# Residue replacements in a minibinder against an Alteromonadales regulator

The surface covered by the binder was a largely helical face of a putative transcriptional regulator from Alteromonadales, bordered by strands and loops. It mixed exposed hydrophobic side chains with charged ones, several of them basic. The binder was a helical miniprotein of 80 residues.

Target sequence: MNNHWHDDLPIYKQLVEKLKKAILNNSYPEETALPSVRAVSAELQINHITVSKAYRELLDDGLIEKRRGLGMFVKTGAIEALHTAEKNKFLAEDLPKFLQKMQQLNISQQDVIEKIKQFSKEQDNG

Starting binder sequence: MTEEEDEAQYFYQLAIEVKEIAEEYVENPNEPPEKVERKIRKILEIAEAEDYESEEAKRALKVLRRTVEKAIELVRKKAQ

Here is the predicted structure of the unmutated complex.
């Protein structure tokens, strides 16, 4: 996990996204411990409060849970939950922008349906 | 700063944050009390996930735990 930070977002929100990606790519498998708040703070050179805030967001999202004395663990189902959240975000944010672009370019619904069918056929053959 | 001093300071900072959350709710209840309680509990839940070695860190965590308990009582009392 890199420690380069962008200036336009709070560091803790950037850490949340880095941790979600690490869960999705199985760097932190389900049912295993995340690094401690202390360990993350030391490795990334950010304060404990920032790491605490990131872990609170993961806890609120139902992605991690406390196991007393053992740390914060990635929950069973976390990967599926993240995929579902990404799907919902795509449908709520990206798809409307796509539909608006279709309207602007006078692309018919039928044209898009045919492209979808073609894409699905290529995936099945590949 | 040593790791033991960092942890104790971290817990004291969390205790301050817990007090501020509860006081803000009491002064201006603008969200469901259950949501405020969850915010407070998450702070303690993460802090308690690990074991720690120093007596100062243990004492600071005990202060945080008592602060959380009092904060939740205040939130519930205000919500009644």
């Amino acid at each position: 996990m890199n420690n380069h930070w962008h200036d336009d977002l709070p560091i803790y929100k950037q850490l949340v996204e880095k941790l979600k990606k690490a869960i999705l790519n199985n760097s932190y498998p389900e049912e295993t411990a995340l690094p401690s708040v202390r360990a993350v703070s030391a490795e990334l050179q950010i304060n404990h409060i920032t790491v605490s805030k990131a872990y609170r967001e993961l806890l609120d999202d139902g992605l991690i849970e406390k196991r007393r004395g053992l740390g914060m663990f990635v929950k069973t189902g976390a990967i599926e939950a993240l995929h579902t959240a990404e799907k919902n975000k795509f449908l709520a944010e990206d798809l409307p922008k796509f539909l608006q672009k279709m309207q602007q370019l006078n692309i018919s619904q039928q044209d898009v349906i045919e492209k979808i069918k073609q894409f699905s056929k290529e995936q099945d053959n590949g | 700063m040593t790791e033991e001093e960092d942890e104790a300071q971290y817990f004291y900072q969390l205790a301050i944050e817990v007090k501020e959350i509860a006081e803000e709710y009491v002064e201006n209840p603008n969200e469901p009390p259950e949501k405020v309680e969850r915010k407070i509990r998450k702070i303690l839940e993460i802090a308690e996930a690990e074991d720690y070695e120093s007596e100062e860190a243990k004492r600071a965590l005990k202060v945080l735990r008592r602060t959380v308990e009092k904060a939740i009582e205040l939130v519930r009392k205000k919500a009644q």

In the starting design, binder helix 1 lay across target Val37, Arg38, His48, Ile49 and Ser52. Helix 2 ran past target Tyr55, Arg56, Leu59 and Asp60 and ended against the strand residues Lys66, Gly71 and Met72.

All structures were models, and effects on binding were predicted from them rather than measured. Each mutant was made from the best design so far, called the template, and compared with it.

## Ala49Leu

The calculation strongly disfavored Ala49Leu. At the end of helix 2, binder Ala49 had rested against target Lys66, Gly71 and Met72, with its backbone hydrogen-bonded to those of Gly69 and Gly71. The mutant could not be placed reliably, but such a close approach of main chains suggested little room for leucine.

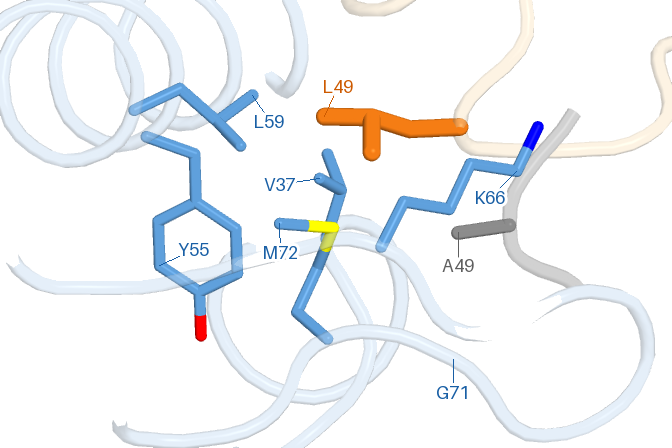
Ala49Leu is shown with the old side chain in gray, the new one in orange, and target residues including Lys66, Gly71 and Met72 in blue. Throughout, dashed lines are the polar contacts of just the one model drawn; the discussion ignores those that don't recur across predictions.

## Asp6Arg/Tyr10Asp

The pair Asp6Arg/Tyr10Asp was heavily disfavored. On binder helix 1, Asp6 had only grazed target His48, whereas Tyr10 had nestled among Val37, His48, Ile49 and Ser52. No trustworthy complex emerged. Trading a broad ring for a small carboxylate was the likelier cause, although the replacements were not tested separately.

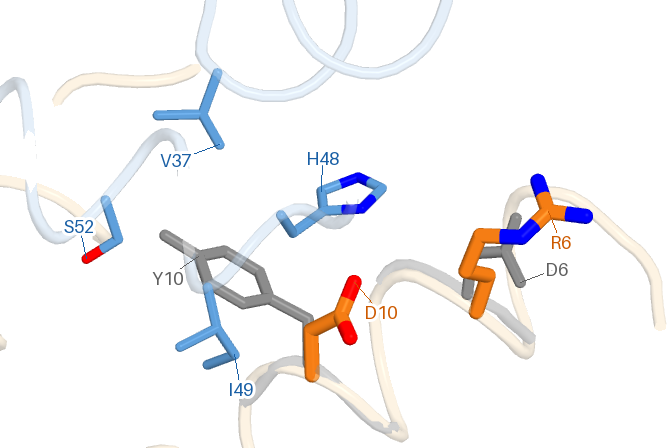
Asp6Arg/Tyr10Asp is overlaid on the template's pose beside target Val37, His48, Ile49 and Ser52.

## Ala49Asn

Ala49Asn was disfavored by a wide margin. The modelling left the binder's position uncertain, so new contacts could not be assigned. Asparagine is polar and leucine is not, but both are larger than alanine, which pointed to size as the difficulty beside target Gly71 and Met72.

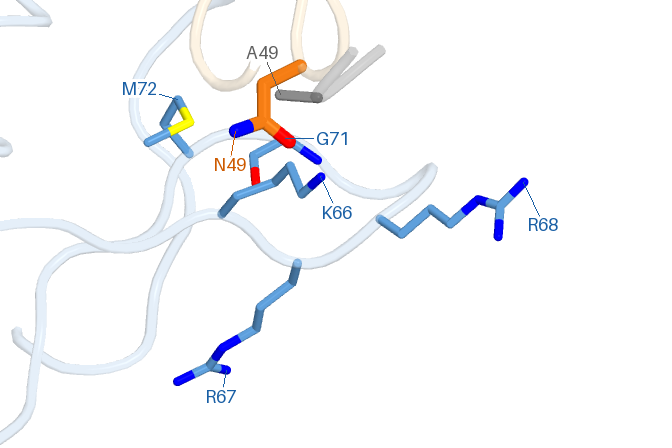
Ala49Asn is superimposed on the template's pose near target Lys66, Arg67, Arg68, Gly71 and Met72.

## Tyr10Ile

With Tyr10Ile, the calculation greatly favored the template. The mutant had no dependable binding mode. Isoleucine kept the position hydrophobic, but its short, branched side chain probably could not span target Val37, His48, Ile49 and Ser52 as the flat ring had.

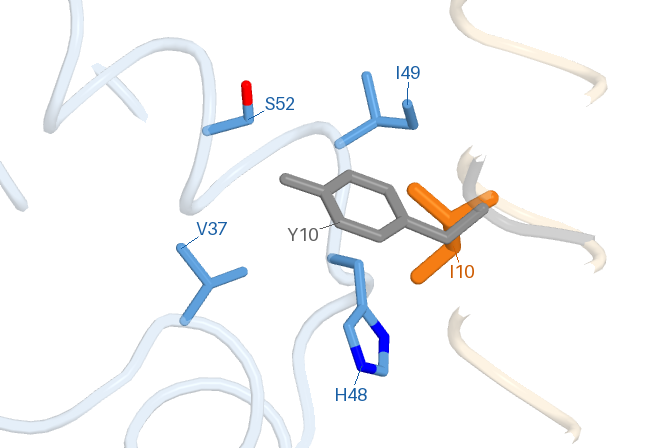
Tyr10Ile is laid onto the template's pose among target Val37, His48, Ile49 and Ser52.

## Glu3Gln/Tyr10Ser

Glu3Gln/Tyr10Ser was sharply disfavored. Binder Glu3, near the start of helix 1, had formed a salt bridge with target Arg38, which neutral glutamine cannot do, and serine removed the ring at position 10. Either loss could have mattered, and the model was too uncertain to distinguish them.

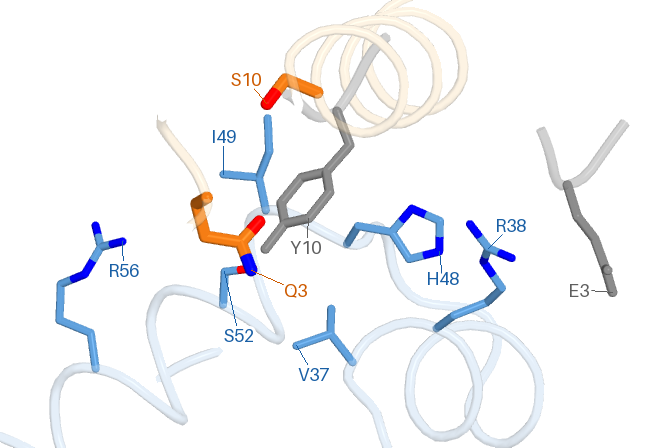
Glu3Gln/Tyr10Ser appears with target Val37, Arg38, His48, Ile49 and Ser52.

## Ile46Val

The calculation favored Ile46Val. On binder helix 2, Ile46 had touched target Tyr55, Arg56, Leu59 and Met72, while valine, one carbon smaller, kept only Tyr55 and Arg56. The contacts alone did not explain the gain, though a smaller side chain may have let the helix settle more comfortably. This mutant became the template.

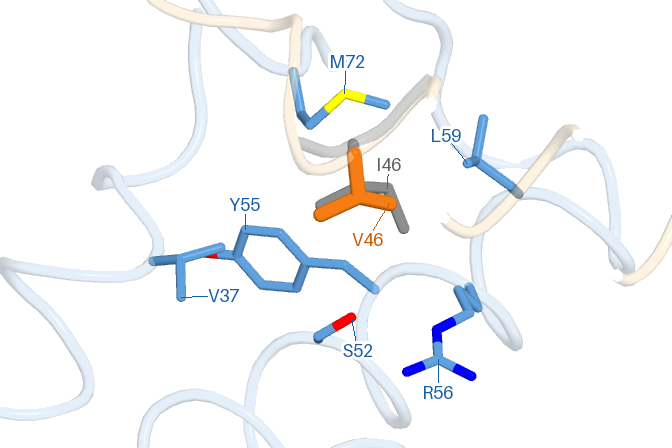
Ile46Val is shown among target Ser52, Tyr55, Arg56, Leu59 and Met72.

## Ala49Leu on the Val46 template

On the new template, Ala49Leu was strongly disfavored. Binder Ala49 had lain against target Gly71 and Met72, with main-chain hydrogen bonds to Gly69, Leu70 and Gly71, and the mutant found no convincing placement. Trimming position 46, a helical turn away, had apparently not made room for leucine.

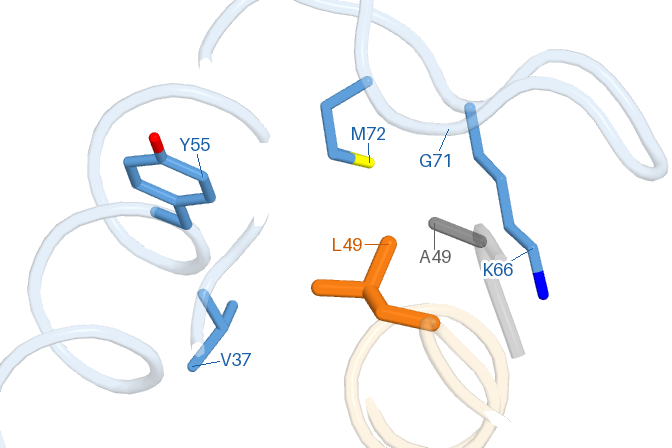
Ala49Leu is drawn with target Val37, Tyr55, Lys66, Gly71 and Met72.

## Tyr10Thr

The calculation heavily disfavored Tyr10Thr. The template's tyrosine still covered target Val37, His48, Ile49 and Ser52, but the mutant's interface was unresolved. Threonine, like isoleucine, branches close to the backbone, and it presumably lacked the ring's reach and area.

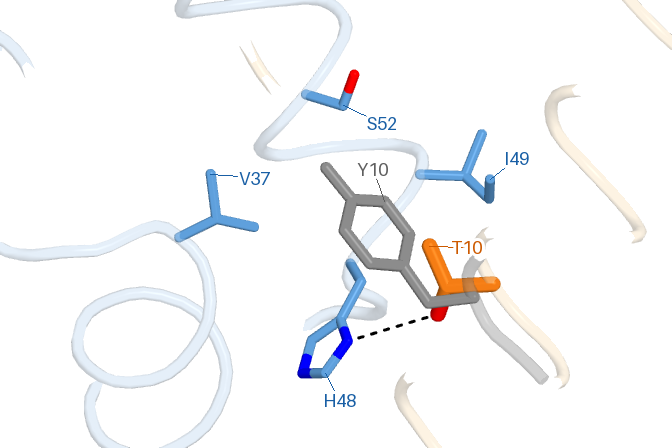
Tyr10Thr is seen beside target Val37, His48, Ile49 and Ser52.

## Glu17Phe/Asp51Gln

Together, Glu17Phe/Asp51Gln were greatly disfavored. Glu17 on binder helix 1 had made a salt bridge with target Arg56, while Asp51, in the loop after helix 2, had scarcely reached target Gly69. Losing the charge pair was the more obvious suspect, but there was neither a reliable model nor a single replacement to confirm it.

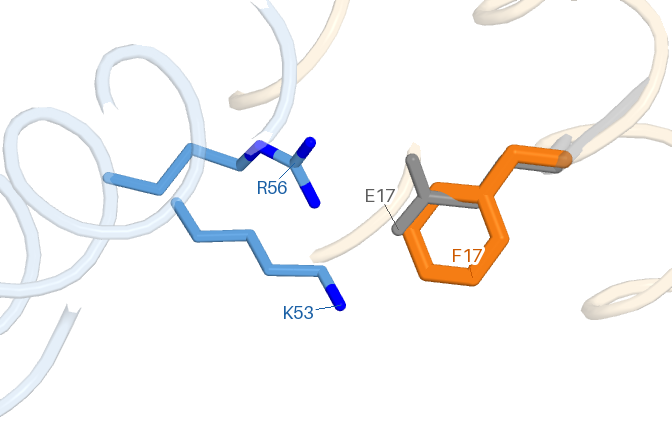
Glu17Phe is overlaid on the template's pose near target Lys53 and Arg56.

## Glu45Lys

The charge reversal Glu45Lys was strongly disfavored. Glu45 on binder helix 2 had leaned on target Leu59 and Lys66. The mutant gave no credible complex, plausibly because it set a positive charge next to that of Lys66.

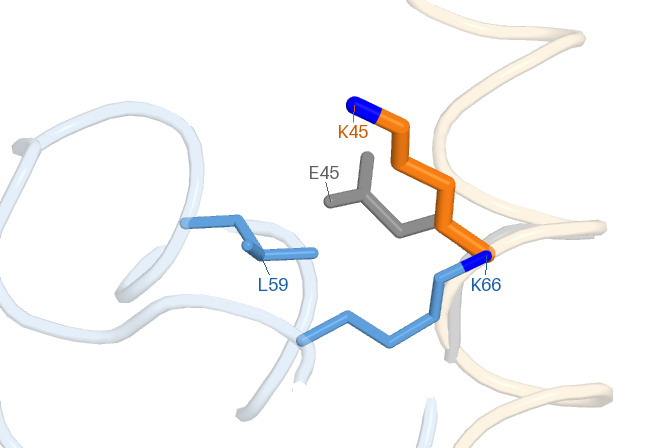
Glu45Lys is superimposed on the template's pose beside target Leu59 and Lys66.

## Tyr10Ile/Ala49Asp

The template was favored by far over Tyr10Ile/Ala49Asp, whose orientation on the target remained undefined. Tyr10Ile alone had already been very costly in the starting design, so this result said little about placing aspartate against target Gly71 and Met72.

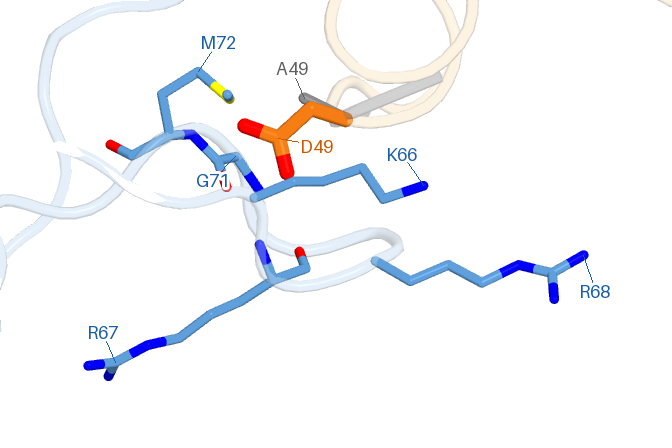
Ala49Asp is laid onto the template's pose with target Lys66, Arg67, Arg68, Gly71 and Met72.

## Tyr10Phe/Ala49Asp

Tyr10Phe/Ala49Asp was also heavily disfavored, but its contacts could be read. Binder Phe10 retained target His48, Ile49 and Ser52 and lost Val37. Binder Asp49 only skimmed target Ser36, Lys66 and Gly71, without alanine's packing or backbone hydrogen bonds. This fitted a cramped site at position 49, although the missing tyrosine hydroxyl may have contributed too.

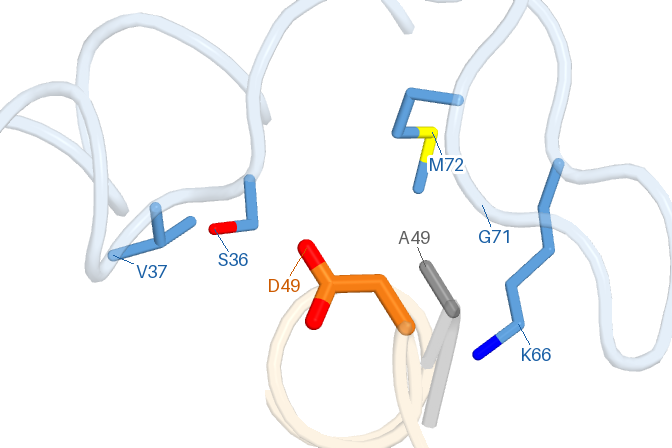
Ala49Asp is shown near target Ser36, Val37, Lys66, Gly71 and Met72.

## Tyr52Pro

Tyr52Pro was favored by the calculation. Neither residue at this binder loop position made a lasting contact with the target, and the changes appeared nearby. Binder Glu50 gained packing against target Val37 and a hydrogen bond to its backbone, and binder Val46 reached target Ser52. Meanwhile, binder Ala49 lost its main-chain hydrogen bonds to target Gly69, Leu70 and Gly71.

Proline restricts the backbone, so it may have held the loop in a shape that presented Glu50 better. Pro52 joined Val46 in the template.

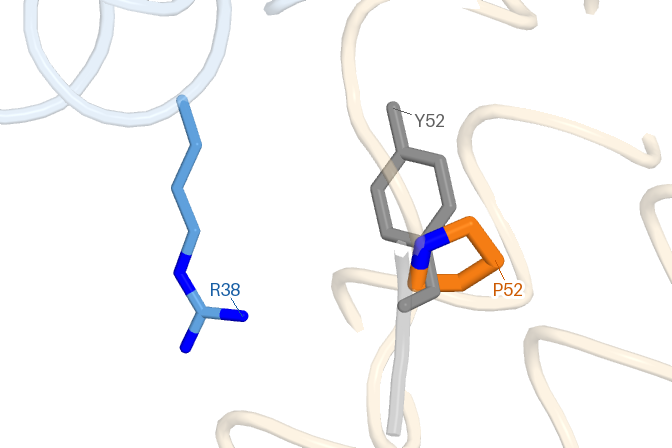
Tyr52Pro is drawn with target Arg38.

## Lys42Leu/Ile43Met

The calculation disfavored Lys42Leu/Ile43Met, both on binder helix 2. Leu42 kept lysine's packing against target Leu59 and Asp60 and added Arg56, but gave up the salt bridge to Asp60. Met43 touched target Arg56 as isoleucine had. Binder Glu17 also lost its salt bridge to Arg56, hinting that one or both new side chains had disturbed that arginine.

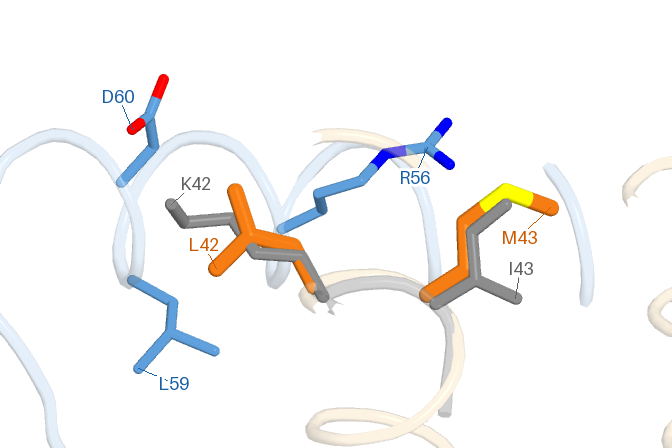
Lys42Leu/Ile43Met appears beside target Arg56, Leu59 and Asp60.

## Leu14Ser

Leu14Ser was disfavored by a large margin. Binder Leu14, a turn along helix 1 from Tyr10, had pressed against target Ile49, which serine hardly reached. The small polar side chain probably left this hydrophobic spot poorly covered, and it may also have weakened the helix.

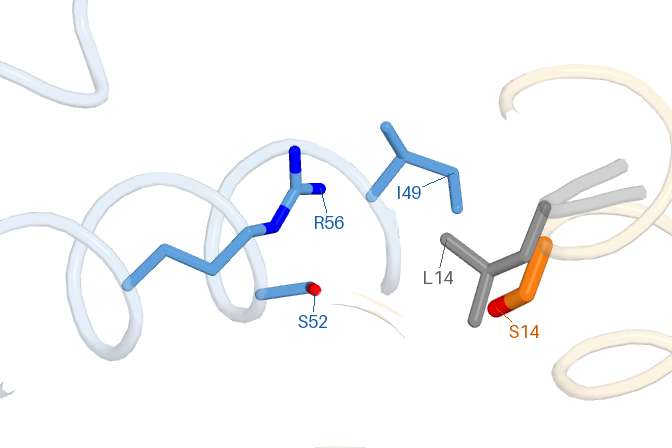
Leu14Ser is seen with target Ile49, Ser52 and Arg56.

## Glu50Asn

The calculation sharply disfavored Glu50Asn. From the binder loop, Glu50 had contacted target Ser36 and Val37 and hydrogen-bonded to the backbone of Val37 and Arg38. Asparagine kept only Ser36. Binder Val46 lost target Ser52, while Ala49 regained its backbone bonds to target Gly69, Leu70 and Gly71.

This largely reversed the changes that had accompanied Pro52. A carboxylate is a good partner for backbone NH groups, and the shorter, neutral amide seemed unable to substitute.

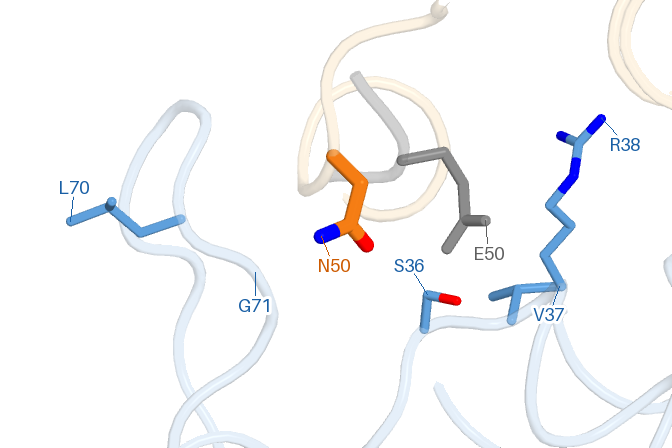
Glu50Asn is shown among target Ser36, Val37, Arg38, Leu70 and Gly71.

## Glu7Leu/Lys42Ile

The pair Glu7Leu/Lys42Ile was favored. On binder helix 1, Leu7 lay against target Arg38 where glutamate had made a salt bridge. Binder Ile42 contacted target Arg56, Leu59 and Asp60, without lysine's salt bridge to Asp60.

Other polar contacts appeared. Binder Glu4 and Glu50 formed salt bridges with target Arg38, although Glu50 left Ser36, and the binder's own Arg38 hydrogen-bonded to the backbone of target Asp60. The gain may have come from adding nonpolar packing while neighbors satisfied the charges, but neither replacement could be credited alone. Both were carried into the template.

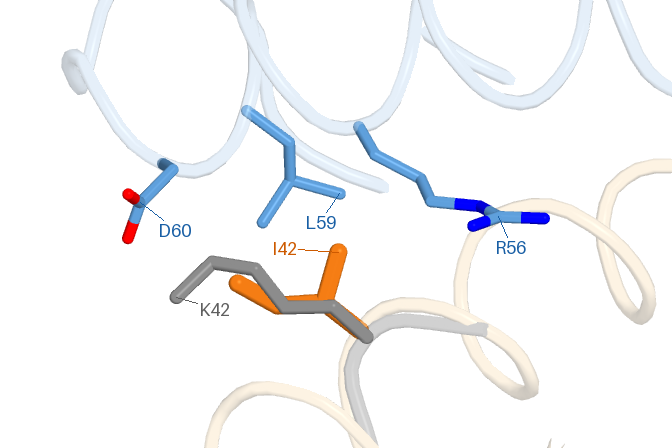
Lys42Ile is drawn beside target Arg56, Leu59 and Asp60.

## Ala49Leu on the Leu7/Ile42/Val46/Pro52 template

In this background, Ala49Leu was strongly disfavored. Leucine kept target Met72 but exchanged Gly71 for Val37. Binder Glu50 gained a hydrogen bond to target His48, while binder Tyr10 lost Val37 and His48, and binder Gln13 lost target Ile49. The extra bulk appeared to shift the binder enough to loosen helix 1.

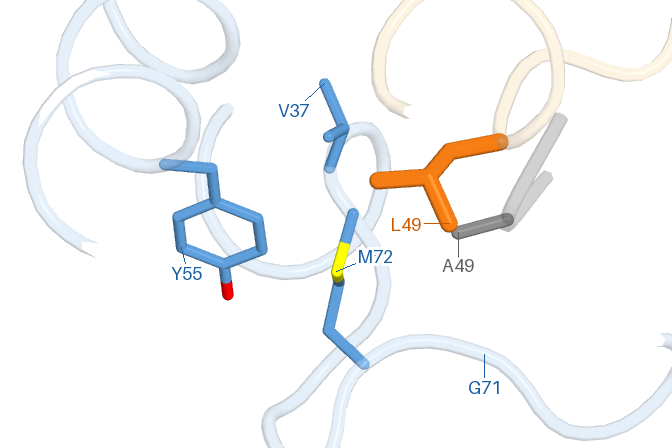
Ala49Leu appears with target Val37, Tyr55, Gly71 and Met72.

## Glu7Leu/Lys42Ile/Ile46Val/Tyr52Pro

The best design overall carried Glu7Leu/Lys42Ile/Ile46Val/Tyr52Pro. The calculation strongly favored it over the start, and its interface was predicted with confidence.

Final binder sequence: MTEEEDLAQYFYQLAIEVKEIAEEYVENPNEPPEKVERKIRIILEVAEAEDPESEEAKRALKVLRRTVEKAIELVRKKAQ

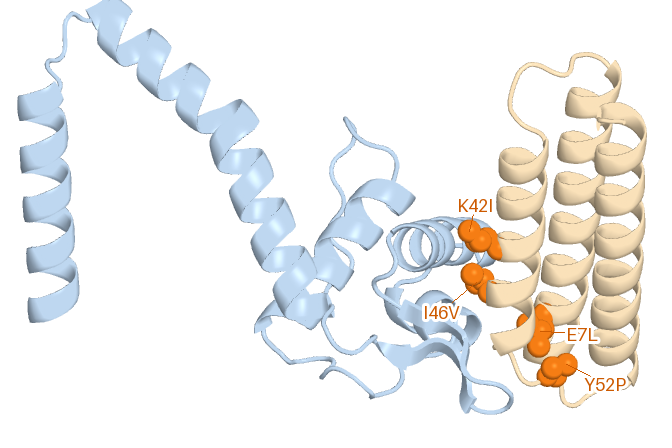
The whole final complex is shown with the target in pale blue, the binder in pale orange, and side chains that differ from the start as orange spheres.

On binder helix 1, the predictions favored tyrosine at position 10, spread over target Val37, His48, Ile49 and Ser52, and leucine at 14 to cover Ile49. On helix 2, they preferred valine to isoleucine at 46, against target Tyr55 and Arg56, and a small alanine at 49, against Gly71 and Met72. In the following loop, they favored glutamate at 50, reaching the backbone of target Val37, with proline at 52.

Around this core, the favored designs kept acidic binder residues near the target's basic ones: Glu4 and Glu50 at Arg38, Glu17 at Arg56, and Glu48 at Lys66. Not every salt bridge was needed, since hydrophobic Leu7 and Ile42 were favored as a pair, though Leu42 with Met43 was not. The clearest things to avoid, by these predictions, were a larger side chain at binder position 49, a nonaromatic one at 10, a small polar one at 14, a positive charge at 45, and a shorter, neutral one at 50.